# Side-chain swaps in an antibody Fv designed against a molybdopterin converting factor subunit

A surface rich in carboxylates is costly to cover, because each buried acid gives up water and needs a hydrogen-bond donor or positive charge in return. The site on the small subunit of molybdopterin converting factor from Desulfosporosinus posed this problem, with glutamates and an aspartate scattered among small nonpolar patches. All structures and binding outcomes described here were computed, and none was measured experimentally.

Target sequence: MGSPIRNGGHIRLAIETLKGETDVRVTIKLFATFRDGRFKVEERELSEGTCVLDIIQPLNIKPEEIAICLLNGKDAKEHTVLKDGDTLALFPPVGGG

Starting Fv: VH: EVQLVESGGGLVQPGGSLRLSCAASGYTFSSYSIHWVRQAPGKGLEWIGGIWLNNGSTIFSPKFKGRFTISADTSKNTAYLQMNSLRAEDTAVYYCARIGGSYMFRYWGQGTLVTVSS VL: DIQMTQSPSSLSASVGDRVTITCRASSSDYYSPLHWYQQKPGKAPKLLIYSFENLQSGVPSRFSGSRSGTDFTLTISSLQPEDFATYYCQQHNYLTGISTFGQGTKVEIK

Here is the predicted structure of the unmutated complex.
């Protein structure tokens, strides 16, 4: 994958991983086309205060591409903060989107 | 223990340049962005910009583009704020801060004072 | 870009009072988490509340945050002597990458 497209003027999908500092352990599940070039399931240790936006930015997933966002099986928002033991599931639109 | 220590502040004449340093310790430097925030005497906090340490990308408040640049040396766990063409209104305490989740600023240095005066 | 206006700019209160500080943002999109900081003279800001309502570890439970549309509120349920400080809100916009602080609210002892 290439470098980010622009420096300084537009939103950049996050490069920071928020790893290595914290007791917050979450499971991230990606479905359908979100798996392409990424993963199906991954467990991560994250900093307290990490939200869905912090997870999707380094994955190069834009908020508008998410059809269903589930936290422990319940609908969640992009700014929803993740807690220790949470499972996040992300689904793209089915059938074109 | 996460610590941030600013240095390089001091007295500078208008039109001069100054480079501030933010030495970071107690965490994996490349995992979190570093941001610069300033505060003029008796005034509020003003975000300047930040740098993503894993690839060196930067972002700036529109107000600060052109005269200020942000860089880092990952071998020294240090971020820098280069300030050029300084003016009296740039007189402020300059803080570096490290983000946490949701882009709050969880850790702050103690600040370094820059005084721009003839 | 998001403009944030804090009110009041200053207030005087007694120990034990309920104190409310408001931050109003020019936009209410879901991409702009809002945070609250405390700053005492000569010190760096200290995070109190992140993402609208989440209390930072080590911050007393008398501090709370809430939102209604573009109005965001920091409440101190019973003011203590150590709470005399200046308070700032801050938003980060994930779409633009820009962070913005409110202009501050100074809380003084009556």
């Amino acid at each position: 994958m290439g470098s980010p497209i622009r420096n300084g003027g537009h939103i950049r999908l996050a490069i920071e991983t928020l790893k290595g500092e914290t007791d917050v352990r979450v499971t991230i599940k990606l479905f359908a086309t979100f798996r392409d070039g990424r993963f199906k399931v991954e467990e991560r240790e994250l900093s307290e205060g990490t939200c869905v936006l912090d997870i999707i930015q380094p994955l190069n997933i834009k908020p508008e591409e998410i059809a269903i966002c589930l936290l422990n099986g319940k609908d969640a928002k992009e700014h929803t903060v993740l807690k220790d033991g949470d499972t996040l599931a992300l689904f793209p639109p089915v059938g074109g989107g | 223990e996460v610590q941030l220590v600013e240095s390089g502040g001091g007295l500078v004449q208008p039109g001069g340049s100054l480079r501030l340093s933010c030495a970071a310790s107690g965490y994996t430097f490349s995992s979190y962005s570093i941001h610069w925030v300033r505060q003029a005497p008796g005034k509020g906090l003003e975000w300047i910009g930040g740098i993503w340490l894993n690839n060196g990308s930067t972002i700036f408040s529109p107000k600060f583009k052109g005269r200020f640049t942000i860089s880092a040396d990952t071998s020294k766990n240090t971020a820098y704020l280069q300030m050029n063409s300084l003016r009296a209104e740039d007189t402020a305490v300059y803080y570096c801060a490290r983000i946490g989740g949701s882009y709050m600023f969880r850790y702050w240095g103690q600040g370094t004072l820059v005084t721009v005066s003839s | 870009d998001i403009q944030m206006t804090q009110s009041p700019s200053s207030l005087s209160a007694s120990v034990g009072d309920r104190v409310t500080i408001t931050c109003r943002a020019s936009s209410s999109d879901y991409y702009s988490p809002l945070h609250w900081y405390q700053q005492k003279p000569g010190k760096a800001p200290k995070l109190l509340i992140y993402s609208f309502e989440n209390l930072q570890s080590g911050v007393p439970s008398r501090f709370s945050g809430s939102r209604s549309g573009t109005d965001f509120t920091l409440t101190i349920s019973s003011l203590q002597p150590e709470d005399f400080a200046t308070y700032y809100c801050q938003q980060h916009n994930y779409l633009t990458g820009i962070s913005t602080f409110g202009q501050g609210t100074k809380v003084e002892i009556k």

Numbering runs sequentially along each chain and follows no antibody scheme. Binder residues are labeled heavy or light; all others belong to the target. Each round was built on and compared with the reference, the best design up to that point.

Round 1. The binder with heavy Ser57 to Phe and light Tyr94 to Trp was a much weaker predicted hit than the reference and could not be placed reliably. Heavy Ser57 had made no lasting contact, whereas light Tyr94, in CDR-L3, had rested on the target's helical Leu53, Asp54 and Gln57 and hydrogen-bonded to Asp54. Trp is bulkier and lacks the hydroxyl, which may have spoiled that fit.

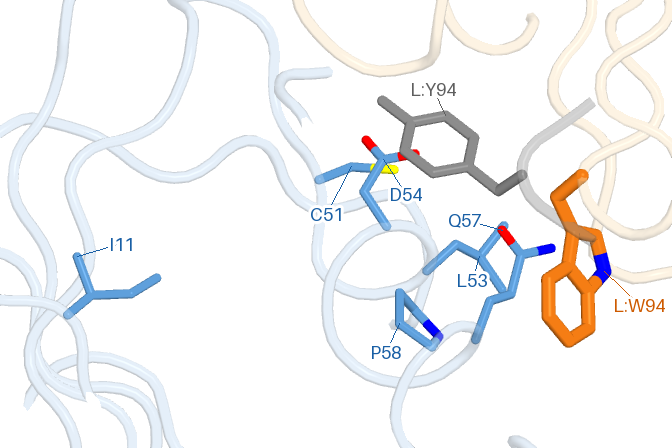
Light Tyr94 to Trp near target Leu53, Asp54 and Gln57, with the old side chain gray, the new one orange and target residues blue. Each close-up shows one of several predicted models, with close polar atoms joined by dashes; some don't hold up in repeat predictions, and the text doesn't count them.

Round 2. With light Tyr31 to Trp and light Leu95 to Tyr, the binder was expected to bind about as before. Light Trp31 kept the contact with target Glu78 but left Pro63, while light Tyr95 gained a hydrogen bond to Glu64. The pose shifted, and heavy Ser33 and heavy Trp52 lost their bonds to Glu16. Gains and losses apparently canceled, and the reference stood.

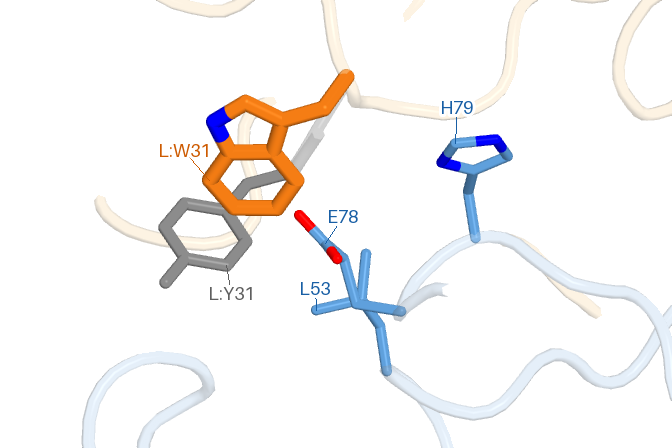
Light Tyr31 to Trp near target Leu53, Glu78 and His79, with the old binder overlaid on the new pose.

Round 3. When heavy Ser33 to Asn and light Tyr50 to Ser were made, predicted binding fell sharply, leaving no trustworthy pose. Heavy Ser33 had hydrogen-bonded to target Glu16. Light Tyr50, a framework residue, had bonded to Glu48 and covered Glu48, Gly49 and Val81. Ser is probably too short to span that patch, although either swap could have been responsible.

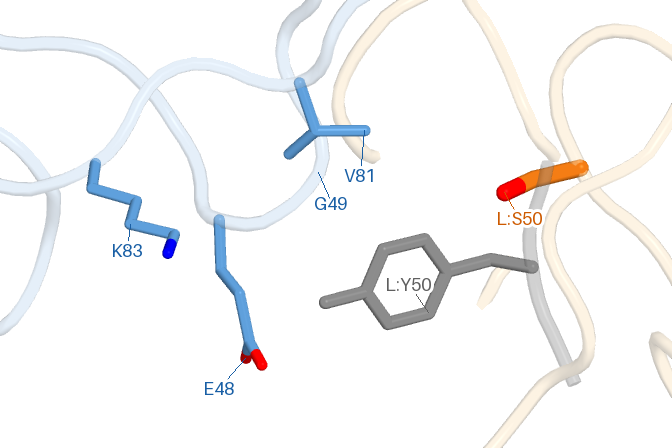
Light Tyr50 to Ser near target Glu48, Gly49, Val81 and Lys83.

Round 4. For heavy Tyr32 to Trp with heavy Gly101 to Gln, computed binding dropped steeply, and the pose was uncertain. Heavy Tyr32, in CDR-H1, had lain against target Leu18, Glu21 and Ser47, bonding to Glu21 and the Lys19 backbone. Heavy Gly101, in CDR-H3, had skimmed the Ser47 to Thr50 stretch. Both swaps added bulk where room may have been scarce.

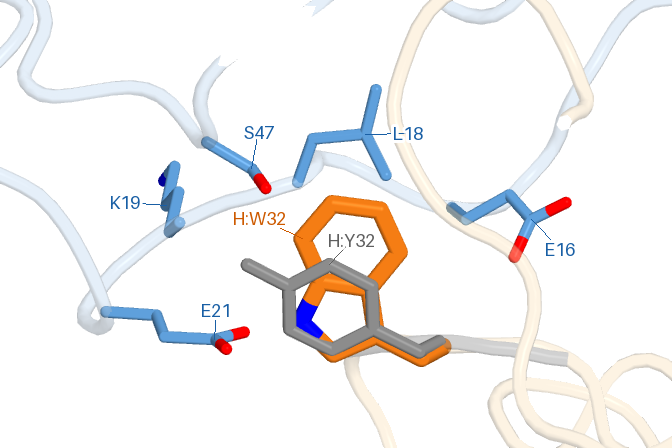
Heavy Tyr32 to Trp, overlaid on the earlier pose, near target Leu18, Lys19, Glu21 and Ser47.

Round 5. Modeling suggested that, upon swapping heavy Asn55 to Asp and heavy Ile99 to Gly, the binder lost much of its affinity; no dependable complex emerged. Heavy Asn55 had held no steady contact, and heavy Ile99 had leaned on target Glu16. Gly may have loosened CDR-H3, or the added negative charge may have suited this acidic surface poorly.

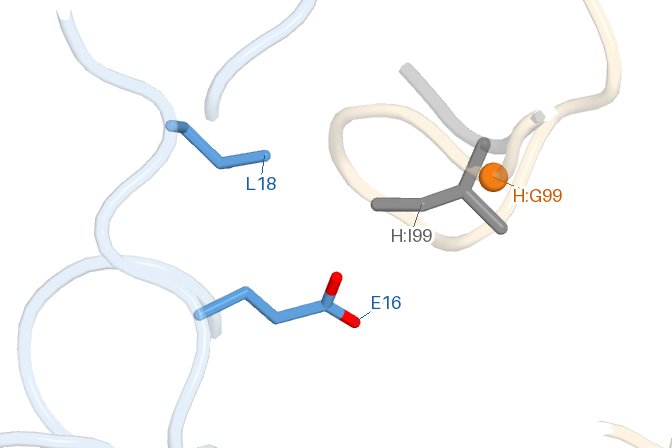
Heavy Ile99 to Gly, overlaid on the earlier pose, near target Glu16 and Leu18.

Round 6. The binder with heavy Gly101 to Asn and heavy Tyr107 to Arg was a far weaker predicted hit, with no credible placement. Heavy Tyr107 had only grazed target Glu21. As in round 4, a side chain was introduced at heavy position 101, suggesting that the loop needed glycine's small size or backbone freedom there.

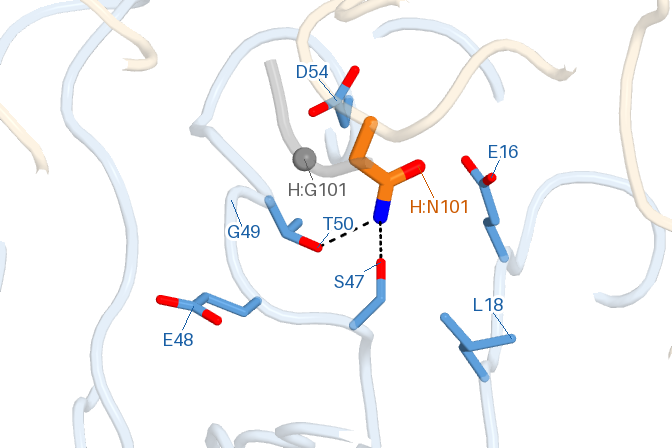
Heavy Gly101 to Asn near target Ser47, Glu48, Gly49, Thr50 and Asp54.

Round 7. With heavy Ser31 to Asp and heavy Tyr32 to His, the binder was predicted to bind more avidly, and it became the reference. Heavy Ser31 had brushed target Glu16 to Lys19, whereas heavy Asp31 made no steady contact. Heavy His32 gave up the tyrosine's hydrogen bonds and only grazed Glu21 and Ser47. The pose shifted, and heavy Ser33 and heavy Trp52 released Glu16. These losses did not explain the improvement.

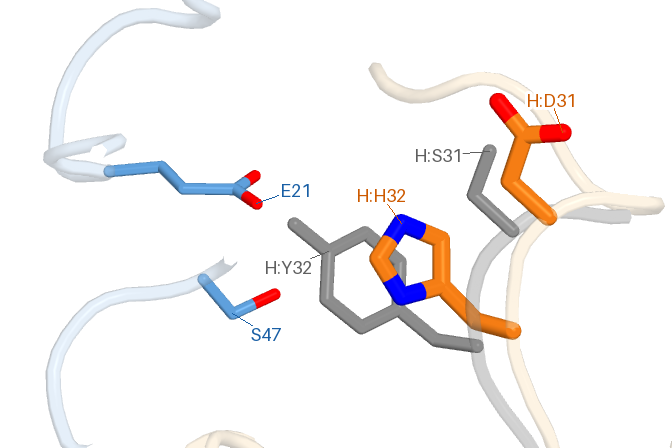
Heavy Tyr32 to His and heavy Ser31 to Asp near target Glu21 and Ser47, with the old binder overlaid on the new pose.

Round 8. When heavy Gly101 to Leu and heavy Arg106 to Thr were made, modeled binding went down greatly, and the pose could not be resolved. In the new reference, both residues had engaged target Glu48, the glycine through a backbone-to-backbone hydrogen bond and the arginine through a salt bridge. Thr could not supply the charge, and Leu may have crowded the backbone pairing.

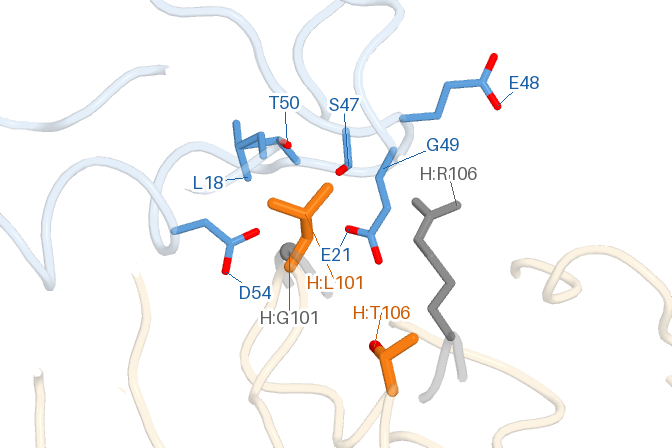
Heavy Gly101 to Leu and heavy Arg106 to Thr near target Ser47, Glu48, Gly49 and Asp54.

Round 9. For heavy Tyr103 to Thr with light Tyr50 to Asn, predicted binding fell markedly, without a reliable pose. Heavy Tyr103 had made only glancing contact with target Asp54 and Gln57, while light Tyr50 had covered Glu48 and Gly49 and bonded to Glu48. Asn can donate a hydrogen bond but probably lacked the ring's reach and flat surface.

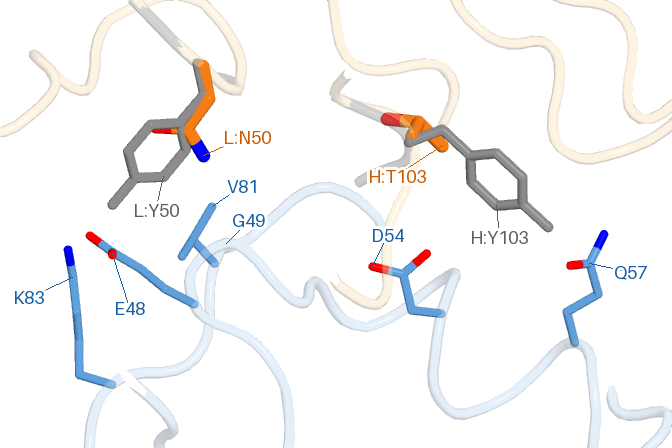
Light Tyr50 to Asn and heavy Tyr103 to Thr, overlaid on the earlier pose, near target Glu48, Gly49, Asp54 and Gln57.

Round 10. Modeling suggested that, upon swapping light Tyr50 to Phe and light Tyr94 to His, the binder lost considerable affinity and had no well-defined pose. The tyrosines had hydrogen-bonded to target Glu48 and Asp54, respectively. Both swaps kept a ring but removed the hydroxyl, so aromatic character alone seemed insufficient at one or both positions.

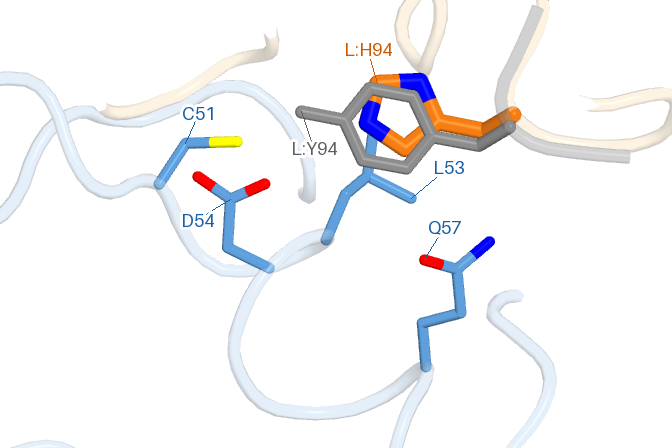
Light Tyr94 to His, overlaid on the earlier pose, near target Cys51, Leu53, Asp54 and Gln57.

Round 11. The binder with heavy Ser33 to Ala and light Pro33 to Ile was a stronger predicted hit and replaced the reference. Heavy position 33 had no steady contact before or after. In CDR-L1, light Pro33 had touched target His79, and light Ile33 reached Cys51 as well, plausibly filling a nonpolar gap. As the pose shifted, light Tyr30 gained contact with Glu78, and light Tyr31 packed against and bonded to Glu64. Light Tyr50 let go of Glu48, so that bond was dispensable in this pose. Neither swap was tested alone.

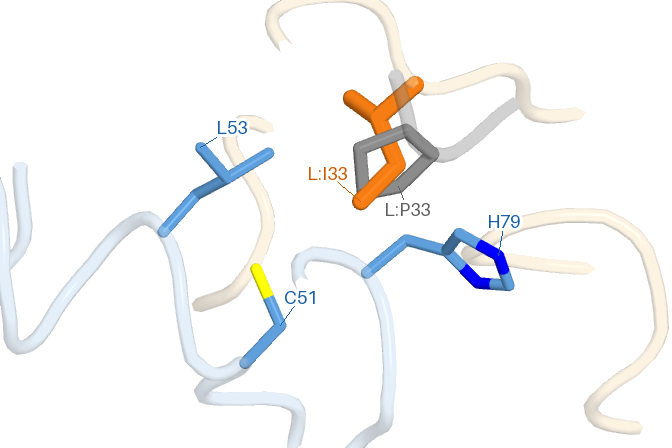
Light Pro33 to Ile near target Cys51, Leu53 and His79.

Round 12. With heavy Ser30 to Arg and light Phe52 to Val, the binder was expected to bind less avidly. Neither residue at heavy position 30 held a steady contact. In CDR-L2, light Val52 still met target His79, but it may have covered the imidazole less well than an aromatic ring did.

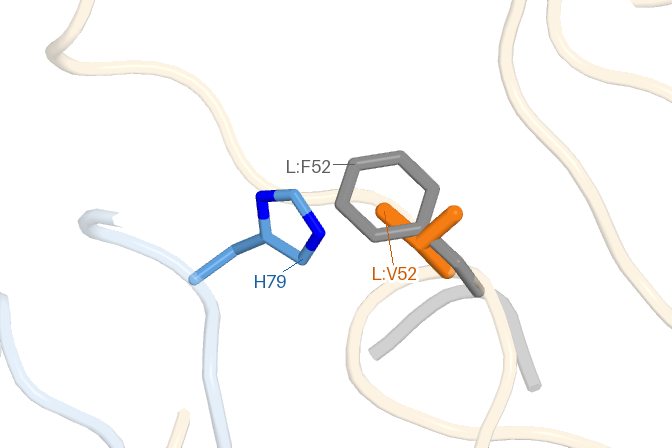
Light Phe52 to Val beside target His79.

Round 13. When heavy Ile99 to Thr and light Tyr30 to Lys were made, predicted binding stayed about level, and the reference was retained. Heavy position 99 had no steady contact in either form. In a shifted pose, light Lys30 kept target Pro63 and Glu78 but left Glu64. It formed no salt bridge, so its aliphatic stem probably stood in for the ring.

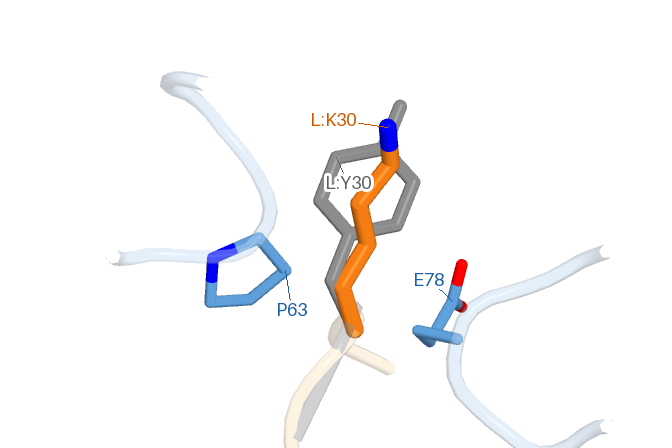
Light Tyr30 to Lys near target Pro63 and Glu78, with the old binder overlaid on the new pose.

Round 14. For heavy Asp31 to Ile with light Tyr31 to Thr, computed binding went down. Heavy position 31 remained without steady contact. Light Thr31 kept target Pro63 but lost the packing and hydrogen bond at Glu64, presumably for lack of reach. The pose shifted so that light Tyr30 bonded to Glu64 and light Ile33 touched Leu53, evidently without making up the loss.

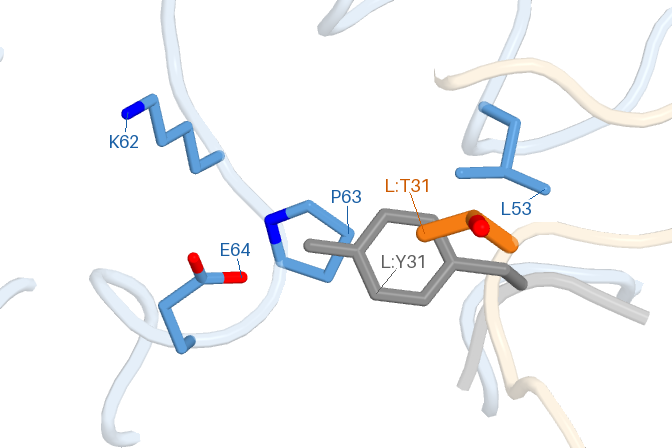
Light Tyr31 to Thr near target Leu53, Lys62, Pro63 and Glu64.

Round 15. Modeling suggested that, upon swapping heavy Ser30 to Arg and light Asn54 to Asp, the binder lost affinity. The pose shifted, but light Asp54 lay against target Val81 as the Asn had, and heavy Arg30 again found no partner. A charge beside valine may have been unfavorable. However, heavy Arg30 was shared with round 12 and could have contributed to both declines.

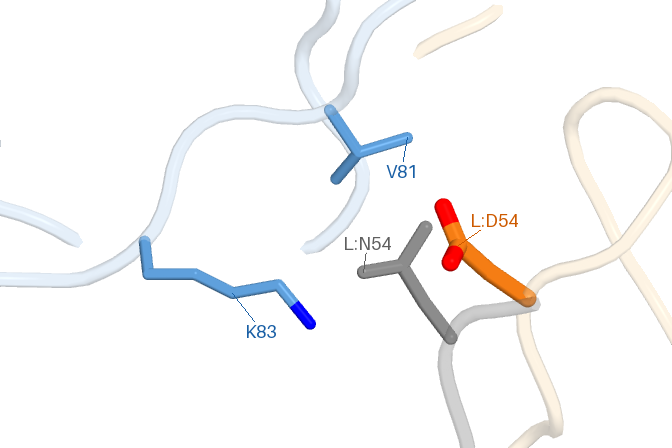
Light Asn54 to Asp near target Val81 and Lys83.

Round 16. The binder with heavy Tyr103 to Leu and light Tyr94 to Lys was a much weaker predicted hit whose placement was unreliable. Heavy Tyr103 had only brushed target Asp54. Light Tyr94 had packed against Leu53 and Asp54, bonding to Asp54 and, through its backbone, to Gln57. Lys offered a complementary charge but, like Trp and His, could not reproduce the phenol's shape, which may have mattered more.

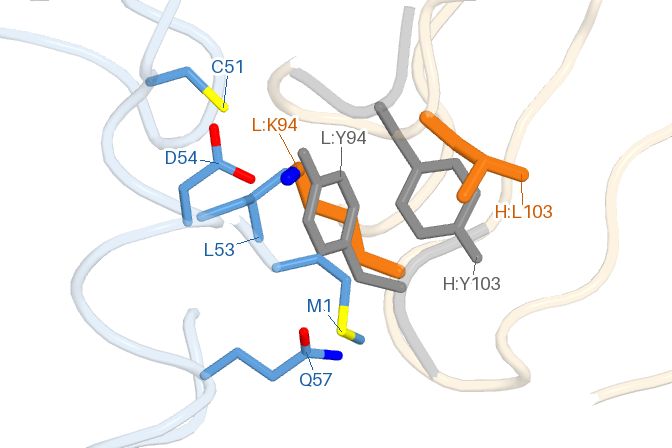
Light Tyr94 to Lys and heavy Tyr103 to Leu, overlaid on the earlier pose, near target Leu53, Asp54 and Gln57.

Round 17. With heavy Asp31 to Gln and heavy Arg106 to Lys, the binder was predicted to bind much as before, and the reference was kept. Heavy Gln31 made no steady contact. In a shifted pose, heavy Lys106 lost the arginine's packing against target Glu48 but preserved the salt bridge. Taken with round 8, this suggested that positive charge was the useful feature.

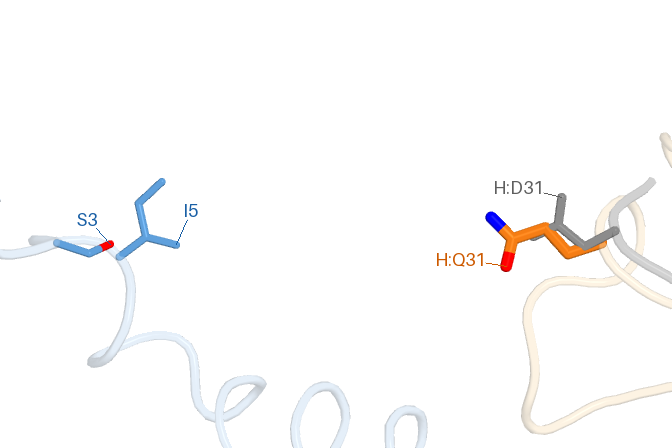
Heavy Asp31 to Gln near target Ser3 and Ile5.

Round 18. When light Ile33 to Arg and light Asn54 to Ile were made, predicted binding went down substantially, and the binder adopted a different pose. Light Arg33 hydrogen-bonded to target His79 in place of packing against Cys51 and His79, and light Ile54 lost Val81. A long, charged side chain was probably ill suited to the space that light Ile33 had filled.

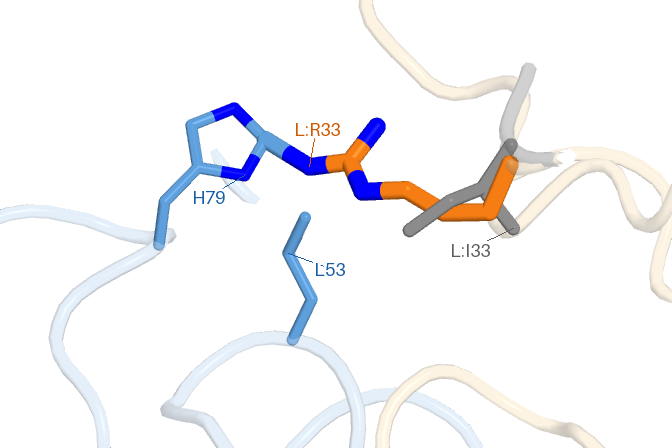
Light Ile33 to Arg near target Leu53 and His79, with the old binder overlaid on the new pose.

The best design was that of round 11, carrying heavy Ser31 to Asp, heavy Tyr32 to His, heavy Ser33 to Ala and light Pro33 to Ile. It was predicted to bind far better than the starting Fv, with a confidently modeled interface.

Final Fv: VH: EVQLVESGGGLVQPGGSLRLSCAASGYTFSDHAIHWVRQAPGKGLEWIGGIWLNNGSTIFSPKFKGRFTISADTSKNTAYLQMNSLRAEDTAVYYCARIGGSYMFRYWGQGTLVTVSS VL: DIQMTQSPSSLSASVGDRVTITCRASSSDYYSILHWYQQKPGKAPKLLIYSFENLQSGVPSRFSGSRSGTDFTLTISSLQPEDFATYYCQQHNYLTGISTFGQGTKVEIK

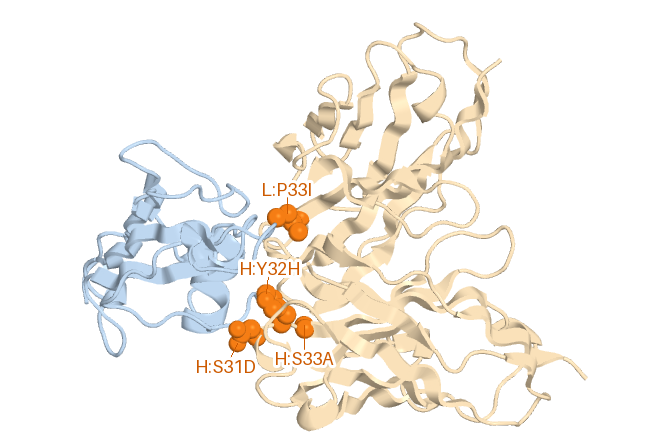
The whole final complex, with the target pale blue, the binder pale orange and side chains that differ from the start as orange spheres.

Because swaps were always paired, preferences at single positions remained inferences. In the heavy chain, the predictions favored an interface carried by CDR-H3: heavy Arg98 paired with target Glu21, Arg or Lys at heavy position 106 paired with Glu48, and heavy Ser102 hydrogen-bonded to Gly49 and Asp54. They favored keeping heavy Gly101, whereas the early CDR-H1 bonds around Glu16 were expendable.

In the light chain, the predictions favored light Tyr94 at Leu53 and Asp54, light Tyr50 over Gly49 and Val81, and a large aromatic such as light Tyr31 near Pro63 and Glu64. Around His79, they favored nonpolar cover from light Ile33 and light Phe52, with light Ser51 bonding to the target backbone and a neutral light Asn54 beside Val81. Light position 30 tolerated Tyr or Lys. They weighed against any side chain at heavy position 101, replacement of light Tyr50 or light Tyr94, charge at light position 33 and, less clearly, heavy Arg30 or the loss of heavy Tyr103.